# An antibody Fv against the tail terminator, edit by edit

The Fv covers a face of the tail terminator built around a short helix and the loop and strand that follow it. The middle of this surface is hydrophobic, with exposed backbone nearby. Aspartates line one side, and the N-terminal helix and the C-terminus border the other.

Target sequence: MARPRLELQKILKDIVPNVYFQPPNNLQMAYPCIIYARDNMDVSYADNGPYRHAIRYEVTVIDQNPDSALVDQVALLPLASHNRFFTADNLNHDVFTLYF

Starting Fv: VH: EVQLQESGPSLVKPSQTLSLTCSVTGDSKSFIIWSWIRKFPGNKLEYMGYINYRGSTYYHPSLKSRISITRDTSKNQHYLQLSSVTTEDTATYYCANGGLDYWGEGTLVTVSA VL: DIVLTQSPATLSVTPGDSVSLSCRASQSVPLLLHWYQQKSHESPRLLIKYASFLASGIPSRFSGSGSGTDFTLSINSVETEDFGMYFCQQGLKLPFTFGGGTKLEIK

A model of the two together, with the target as the first chain:
């Protein structure tokens, strides 16, 4: 069984108040925030049985501050891997893969 | 595969500065936080602090006046300095990533006159 | 600091026994409780992340449960390679803190 997404939501809300799951492109979001989306199911974790598989999430920290402390807090989560950084609309984006 | 390896002197005299190096080899592009942890005699583990990829640091409050963590990105190394050591700083020192998924082999540092 | 209290301090068992190790946190750490194994002369090895998620390469005889303040690591049918120290660690607040450990020993 996959872990409930709402448990991940609670963990991310301890990092920042604005947390959005798979937001539509036109949503007006408040910053700083974390957005996250289901990315892909890792096949090797699925072979551990129905109660222990992990889901792969893409987790993005979005902050005007280029030295955002939120990036550190996500990087301190276990099974979080930093993939890339980019800037869009004067906002800094740090993208992670997280297995939960 | 990522490997972390601590190096430095195994014996330090009281009042001196303990200096250690962590060398990271393999594909560590996803690491953006480099941590130090120590284990005292008697099996007590203490998280000492970290440095991130932008050079910003966090230090355990009890160590803040004596600790320095720095890095050299060109060598893929990060460093621990702990000043004014006493025998209570005798421990095995480990480097690790942010999530504590990867640990070095550890190095025992004894503080003794 | 969040204090983690592990019990018992020592478990003496025969291979094949099933055991449970306890970790209690002084305040809620939702699922941000992780378990490590450390054998003699080795570095800590991650066993379980997020209370119950088995790390890559860890045998299925290991399992974790709990949330909030009360957490359990279980080993079903202990093998000789399992003897050593077990530590819990909270990842909610810096500084991260560790439990005092449970020693799993033969007999």
């Amino acid at each position: 069984m996959a872990r409930p997404r709402l448990e991940l939501q609670k963990i991310l809300k301890d990092i920042v108040p604005n947390v959005y799951f798979q937001p539509p492109n036109n949503l007006q979001m408040a910053y700083p925030c974390i957005i996250y989306a289901r990315d892909n199911m890792d096949v090797s974790y699925a072979d551990n049985g129905p109660y222990r598989h992990a889901i792969r999430y893409e987790v993005t920290v979005i902050d005007q501050n280029p030295d955002s402390a939120l990036v550190d807090q996500v990087a301190l989560l276990p099974l979080a891997s930093h993939n890339r950084f980019f800037t869009a609309d004067n906002l800094n984006h740090d993208v992670f893969t997280l297995y939960f | 595969e990522v490997q972390l390896q601590e190096s430095g002197p195994s014996l330090v005299k009281p009042s001196q500065t303990l200096s250690l190096t962590c060398s990271v080899t393999g594909d560590s592009k996803s690491f953006i936080i480099w941590s130090w942890i120590r284990k005292f005699p008697g099996n007590k583990l203490e998280y000492m602090g970290y440095i991130n990829y932008r050079g910003s640091t966090y230090y355990h409050p009890s160590l803040k006046s004596r600790i320095s963590i720095t890095r050299d990105t060109s060598k893929n190394q990060h460093y621990l300095q702990l000043s004014s050591v006493t025998t209570e700083d005798t421990a095995t020192y480990y480097c690790a990533n942010g999530g504590l998924d990867y640990w070095g082999e550890g190095t025992l540092v004894t503080v003794s006159a | 600091d969040i204090v983690l209290t592990q019990s018992p301090a020592t478990l003496s068992v025969t291979p094949g026994d099933s055991v449970s190790l306890s970790c209690r946190a002084s305040q809620s750490v939702p699922l941000l409780l992780h378990w490590y194994q450390q054998k003699s002369h080795e570095s800590p090895r991650l066993l379980i992340k997020y209370a119950s998620f088995l790390a890559s390469g860890i045998p299925s005889r290991f399992s974790g449960s709990g949330s909030g303040t009360d957490f359990t690591l279980s080993i079903n049918s202990v093998e000789t390679e399992d003897f050593g120290m077990y530590f819990c660690q909270q990842g909610l607040k810096l500084p991260f803190t560790f439990g005092g450990g449970t020693k799993l020993e033969i007999k």

All structures and binding effects described here are computed, not measured. Numbering is sequential along each chain rather than by an antibody scheme. Binder residues are marked heavy or light, and unmarked residues are the target's.

At the start, heavy Ile32 and heavy Ile33 sit against Ala75, while heavy Tyr50 and heavy Asn52 hydrogen-bond to Asp72. The light chain covers Pro78 and reaches Ile11 and Phe100. Each design is compared with the parent sequence, the best one so far, and its edits are dropped unless it becomes the new parent.

## Design 1: heavy Ile32Ser + heavy Gly99Ile + light Leu94Tyr

Heavy Ile32 nestles among Ala75, His82 and Phe96, heavy Gly99 skims Ala75 through Pro78, and light Leu94 grazes Leu76. The modelled interface deteriorates sharply.

The serine hardly reaches its neighbours, the isoleucine only brushes Leu77, and the tyrosine finds no lasting partner. Heavy Arg54 gains a salt bridge to Asp94, but heavy Ser30 loses its backbone bond to His82. Emptying a hydrophobic patch is a likely cost, though no edit is isolated.

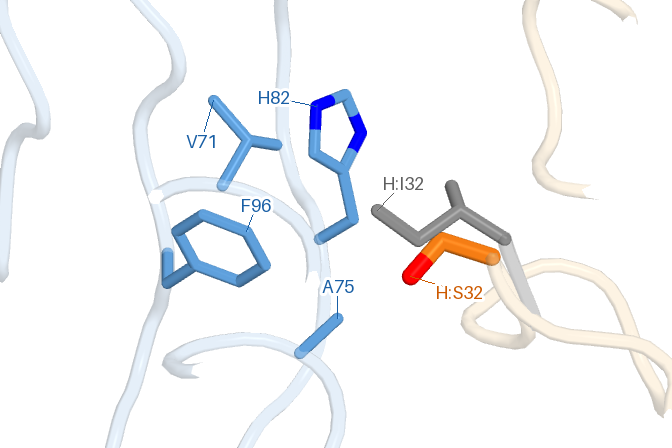
Heavy Ile32Ser near Ala75, His82 and Phe96, with the old side chain gray, the new one orange and target residues blue. The close-ups each come from a single predicted structure, whose polar contacts are dashed; a bond that most other predictions lack is treated as absent in the text.

## Design 2: heavy Ser30Gly

Heavy Ser30, in CDR-H1, leans on Ser81 and makes a backbone-to-backbone hydrogen bond with His82. The glycine version is predicted to bind more tightly and becomes the parent sequence.

The His82 bond survives without the Ser81 contact, while the light chain loses its hydrogen bonds to Arg3. Glycine's flexibility may let the loop meet the strand with less strain; the contacts alone show no gain.

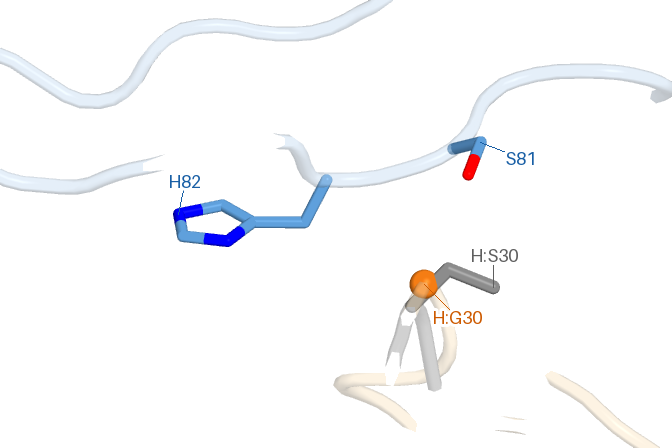
Heavy Ser30Gly beside Ser81 and His82.

## Design 3: light Tyr50Pro + light Phe53Leu + light Leu94Val

Light Tyr50 lies against Ile11, Pro78 and Phe100 and hydrogen-bonds to the Pro78 backbone. Light Phe53 meets Phe100, and light Leu94 meets Leu76. Predicted affinity is essentially unchanged.

Proline retains only Phe100, leucine touches Tyr51 and Phe100, and valine draws back from Leu76. The contacts do not explain why losing the tyrosine costs so little.

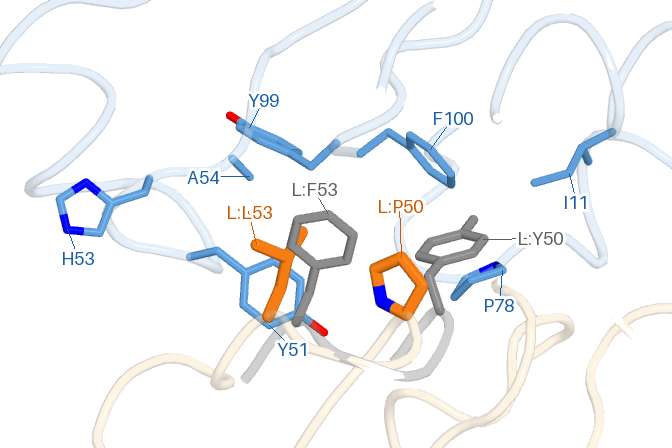
Light Tyr50Pro + light Phe53Leu with Ile11, Tyr51, Pro78 and Phe100.

## Design 4: heavy Gly30Pro + heavy Gly98Ala + light Phe53Leu

Heavy Gly30 holds the His82 backbone, heavy Gly98 grazes Ala75 and Leu76, and light Phe53 rests on Phe100. The result is a poorer predicted binder.

Alanine sits closer to Ala75 and Leu76, leucine adds Ala54, and the Arg3 bonds return. Proline, however, touches Ser81 and loses the His82 bond. With its rigid backbone and missing amide hydrogen, it is a plausible culprit.

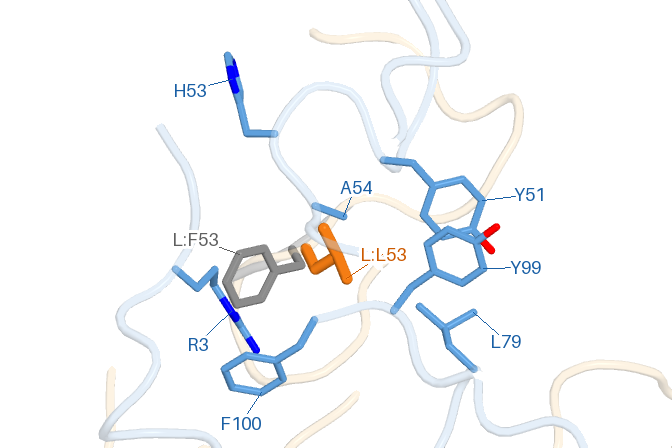
Light Phe53Leu near Ala54 and Phe100.

## Design 5: heavy Lys29Tyr + light Leu31Glu + light Leu92Tyr

Light Leu31 contacts Glu7, while heavy Lys29 just reaches His82 and light Leu92 just reaches Asp14. The combination is predicted to be tolerated, without benefit.

Heavy Tyr29 hydrogen-bonds to the Asn83 backbone and light Tyr92 settles against Asp14. The glutamate puts negative charge beside Glu7, which may cancel those gains.

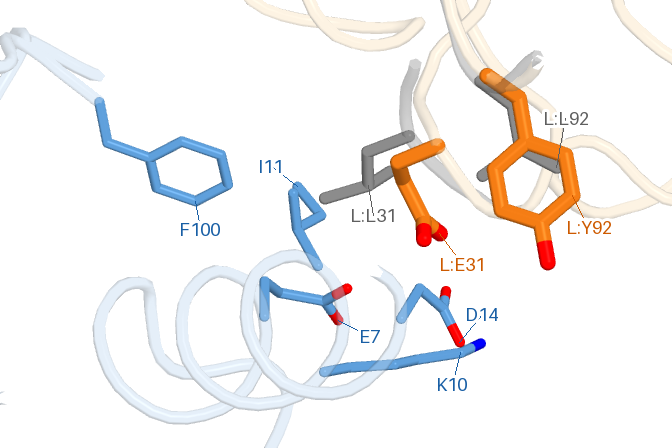
Light Leu31Glu + light Leu92Tyr with Glu7, Lys10, Ile11 and Asp14.

## Design 6: heavy Ser56Arg + light Pro30Leu + light Phe53Met

Heavy Ser56, in CDR-H2, has no stable partner. Light Pro30 brushes Asp14, and light Phe53 touches Phe100. Predicted affinity increases, and all three edits enter the parent sequence.

The arginine forms salt bridges with Asp67 and Asp72, bonds to the Asp67 backbone and lies along Ala69. The leucine reaches Ile11, neighbouring light Leu32 gains Leu77, and the methionine spans Ala54 and Phe100. Complementing the acidic patch is an attractive explanation, but the added hydrophobic contact may matter too.

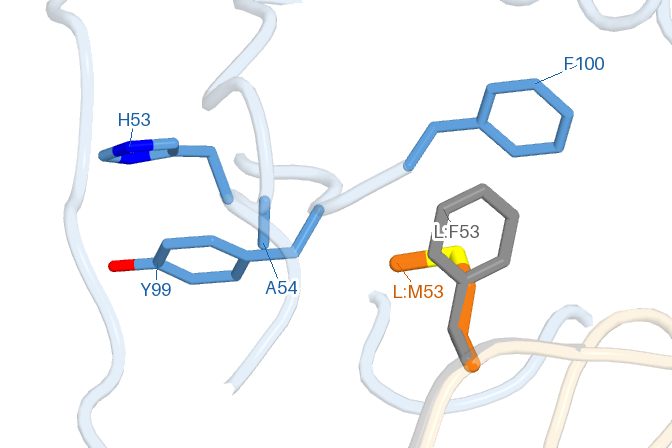
Light Phe53Met with His53, Ala54, Tyr99 and Phe100.

## Design 7: heavy Ile33Val

Heavy Ile33 lies across Asp72, Ala75 and Leu76 on the central helix. Shortening it leaves predicted affinity about level.

Valine keeps only Ala75, while the light chain picks up contacts with Arg3, Asp14 and Tyr51. Either these compensate or the extra methyl group contributes little.

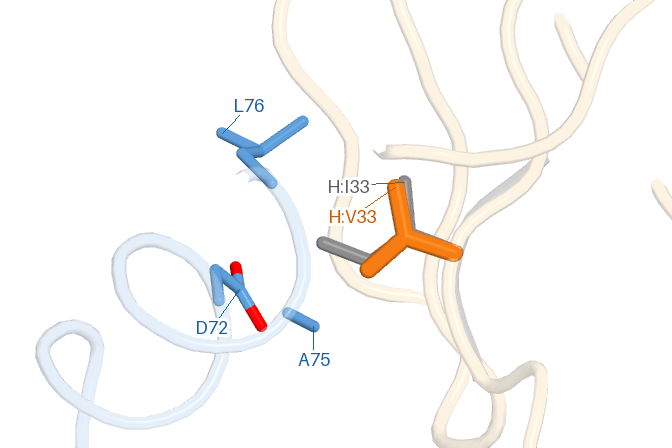
Heavy Ile33Val facing Asp72, Ala75 and Leu76.

## Design 8: heavy Asp101Glu

Heavy Asp101, in CDR-H3, touches Pro78 and Leu79 and hydrogen-bonds to the Leu79 backbone. The modelled interface neither improves nor deteriorates.

Glutamate has less contact with Leu79 but keeps Pro78 and the hydrogen bond, suggesting that either carboxylate can serve.

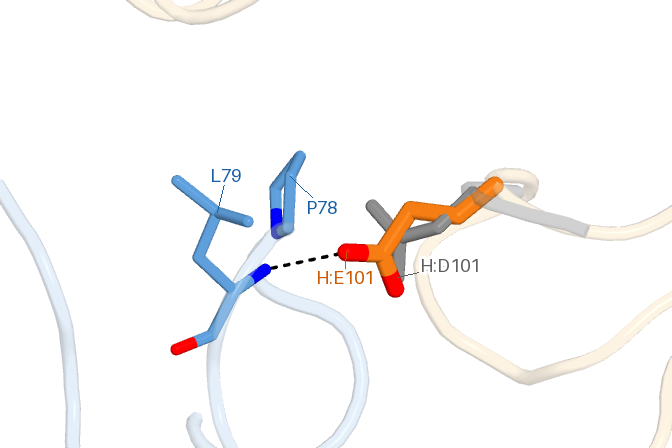
Heavy Asp101Glu beside Pro78 and Leu79.

## Design 9: light Ala55Asp

Light Ala55, in CDR-L2, makes glancing contact with Tyr51. The edit is predicted to be tolerated, with no real gain.

Aspartate merely brushes Leu79, and light Leu30 shifts from Ile11 to Asp14. The new charge probably sits too far out to matter alone.

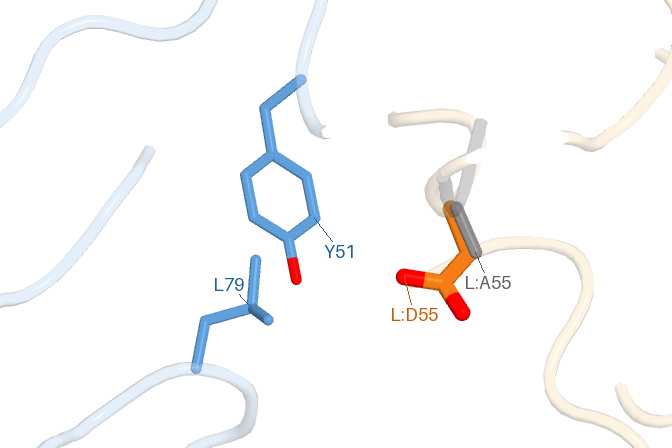
Light Ala55Asp with Tyr51 and Leu79.

## Design 10: heavy Asn52Asp + light Leu32Phe + light Ser52Ala

Heavy Asn52 hydrogen-bonds to Asp72, light Leu32 bridges Ile11 and Leu77, and light Ser52 grazes Arg52. This design is predicted to bind far more weakly.

The aspartate replaces a hydrogen-bond donor with a like charge next to Asp72, probably the main penalty. Other losses accompany it: phenylalanine gives up Leu77, and heavy Tyr53 releases Asp94. The alanine scarcely reaches Arg3.

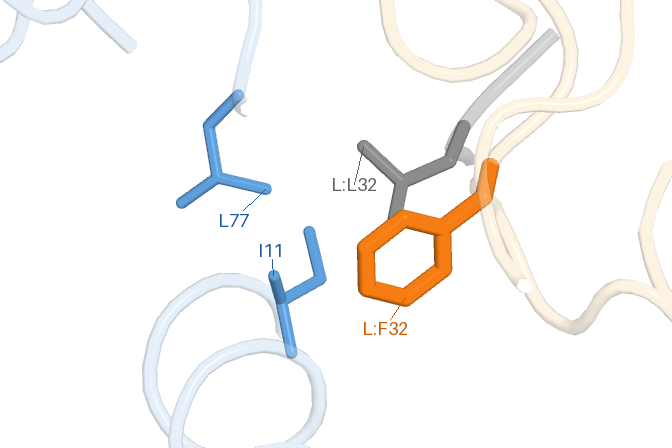
Light Leu32Phe near Ile11 and Leu77.

## Design 11: heavy Asp101Glu + light Leu31Phe + light Tyr50Arg

Heavy Asp101 bonds to the Leu79 backbone, light Leu31 touches Glu7, and light Tyr50 sits among Ile11, Pro78 and Phe100. Predicted affinity decreases.

Phenylalanine spreads over Arg3, Glu7, Ile11 and Phe100. Arginine bonds to the Pro78 and Tyr99 backbones but loses the close fit against Ile11 and Pro78, and heavy Arg56 loses its Asp67 backbone bond. The glutamate keeps its bond and is neutral alone, so crowding or partly buried charge from the light-chain edits seems the likelier cause.

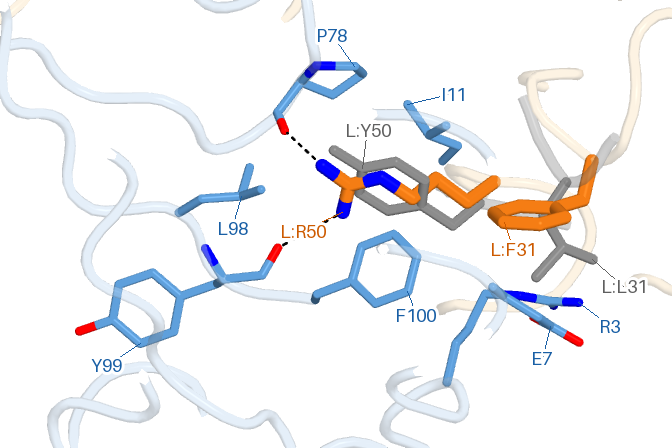
Light Tyr50Arg + light Leu31Phe among Arg3, Glu7, Ile11, Pro78, Tyr99 and Phe100.

## Design 12: heavy Gly98Arg + light Leu32Asn + light Leu92Met

Heavy Gly98 skims Ala75 and Leu76, light Leu32 contacts Ile11 and Leu77, and light Leu92 grazes Asp14. Together the edits are predicted to be severely damaging.

Arginine reaches the Ala80 backbone and methionine meets Asp14, but asparagine largely abandons Ile11 and Leu77. Heavy Arg56 again loses its backbone bond. Polar groups on this hydrophobic stretch probably cost more in desolvation than they repay.

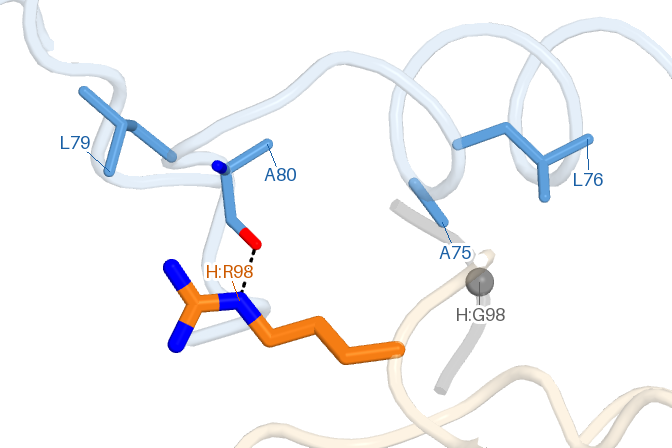
Heavy Gly98Arg with Ala75, Leu76, Leu79 and Ala80.

## Design 13: heavy Arg54Ile + heavy Asp101Asn + light Ala55Lys

Heavy Arg54 loosely touches Pro66, Asp67 and Phe85, heavy Asp101 engages Pro78 and Leu79, and light Ala55 brushes Tyr51. Here the modelled interface deteriorates.

Isoleucine meets Asp67, lysine meets Tyr51, and asparagine keeps the Leu79 bond but loses Pro78. The bond from heavy Tyr53 to Asp94 also goes. Removing positive charge near the acidic patch may contribute, though all three edits alter charge.

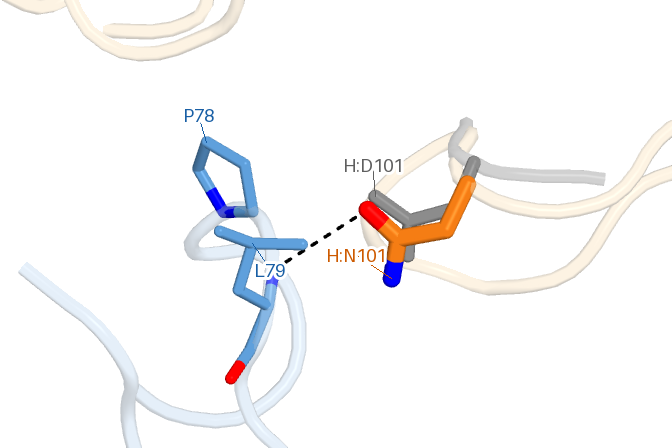
Heavy Asp101Asn beside Pro78 and Leu79.

## Design 14: heavy Asp101Glu + light Leu31Val + light Ala55Asp

Heavy Asp101 holds the Leu79 backbone, light Leu31 rests against Glu7, and light Ala55 just reaches Tyr51. This design is a better predicted binder and becomes the parent sequence.

Glutamate preserves the Leu79 bond, valine contacts Arg3, and aspartate has no steady partner. Light Tyr50 and light Ser52 regain hydrogen bonds to Arg3, and light Leu30 adds Lys10. Each acidic edit is neutral alone, so the gain presumably comes from the valine or from the combination.

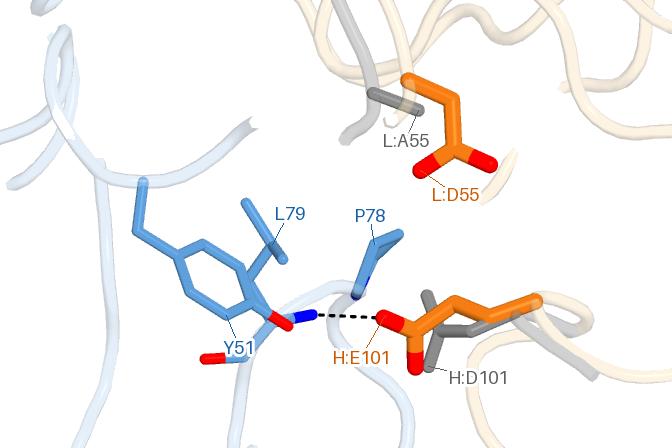
Heavy Asp101Glu + light Ala55Asp with Tyr51, Pro78 and Leu79.

## Design 15: heavy Gly30Thr + heavy Gly98Val + light Ser52Arg

Heavy Gly30 pairs with the His82 backbone, heavy Gly98 grazes Ala75 and Leu76, and light Ser52 bonds to Arg3. The edited Fv is predicted to bind more weakly.

Arginine gains a salt bridge to Glu7 as the Arg3 bonds disappear, and valine only brushes Ala75. Threonine, like proline earlier, trades the His82 bond for contact with Ser81, which again suggests that this backbone pairing matters.

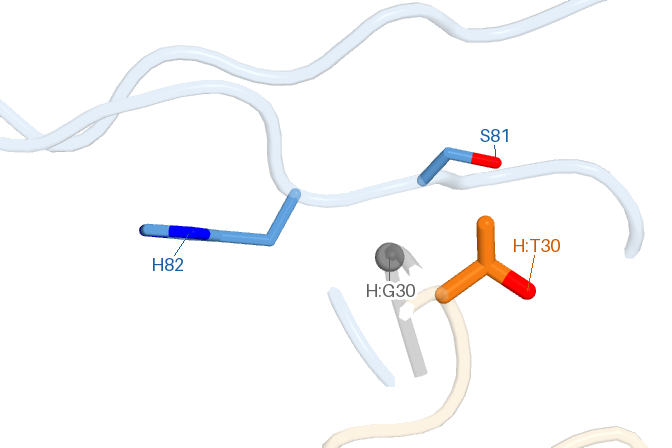
Heavy Gly30Thr beside Ser81 and His82.

## Design 16: heavy Ser28Thr + heavy Gly99Ala + light Ser52Asp

Heavy Ser28 has no consistent contact, heavy Gly99 skims Ala75 through Pro78, and light Ser52 bonds to Arg3. Predicted affinity holds steady.

Threonine remains unengaged, alanine meets Pro78, and aspartate forms salt bridges with Arg3 and Arg52. The cost of desolvating those charges, and light Tyr50 losing Ile11, may offset the gains.

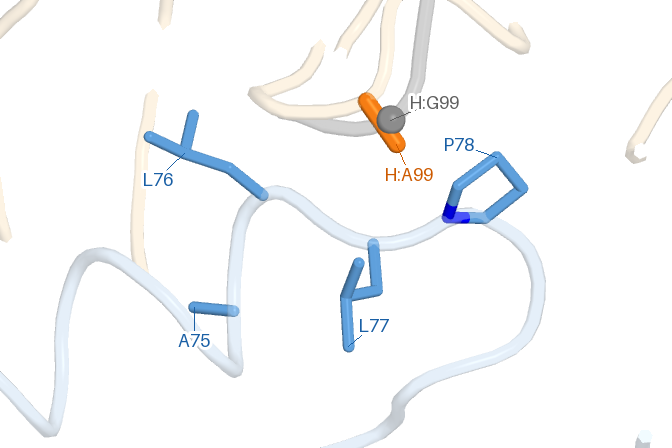
Heavy Gly99Ala with Ala75, Leu76, Leu77 and Pro78.

## The final sequence and what the target wants

Design 14 is the best overall and a far better predicted binder than the start. It carries heavy Ser30Gly + heavy Ser56Arg + heavy Asp101Glu + light Pro30Leu + light Leu31Val + light Phe53Met + light Ala55Asp.

Final Fv: VH: EVQLQESGPSLVKPSQTLSLTCSVTGDSKGFIIWSWIRKFPGNKLEYMGYINYRGRTYYHPSLKSRISITRDTSKNQHYLQLSSVTTEDTATYYCANGGLEYWGEGTLVTVSA VL: DIVLTQSPATLSVTPGDSVSLSCRASQSVLVLLHWYQQKSHESPRLLIKYASMLDSGIPSRFSGSGSGTDFTLSINSVETEDFGMYFCQQGLKLPFTFGGGTKLEIK

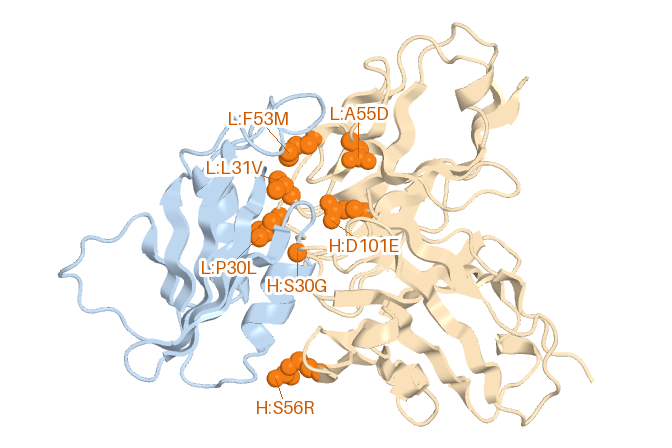
The final complex, with the target pale blue, the binder pale orange and side chains that differ from the start as orange spheres.

The predictions favor hydrophobic cover for the centre: heavy Ile32 against Ala75, His82 and Phe96, isoleucine or valine at heavy 33, light Phe96 on Leu76, and leucines at light 30 and light 32 around Ile11. On the acidic side they favor donors and positive charge, with heavy Tyr50, heavy Asn52 and heavy Arg56 surrounding Asp72 and heavy Tyr53 reaching Asp94.

Exposed backbone is best met by glycine at heavy 30, opposite His82, and by either acidic residue at heavy 101, opposite Leu79. Around Arg3 and Phe100, the favored set is light Val31, light Tyr50, light Ser52 and light Met53, although this edge tolerates some variation.

The predictions argue against negative charge beside Asp72, small polar replacements at position 32 of either chain, proline or threonine at heavy 30, arginine at light 50, any side chain at heavy 98, and a bulky one at heavy 99. These warnings all come from combined edits, so the blame on any single residue remains an inference.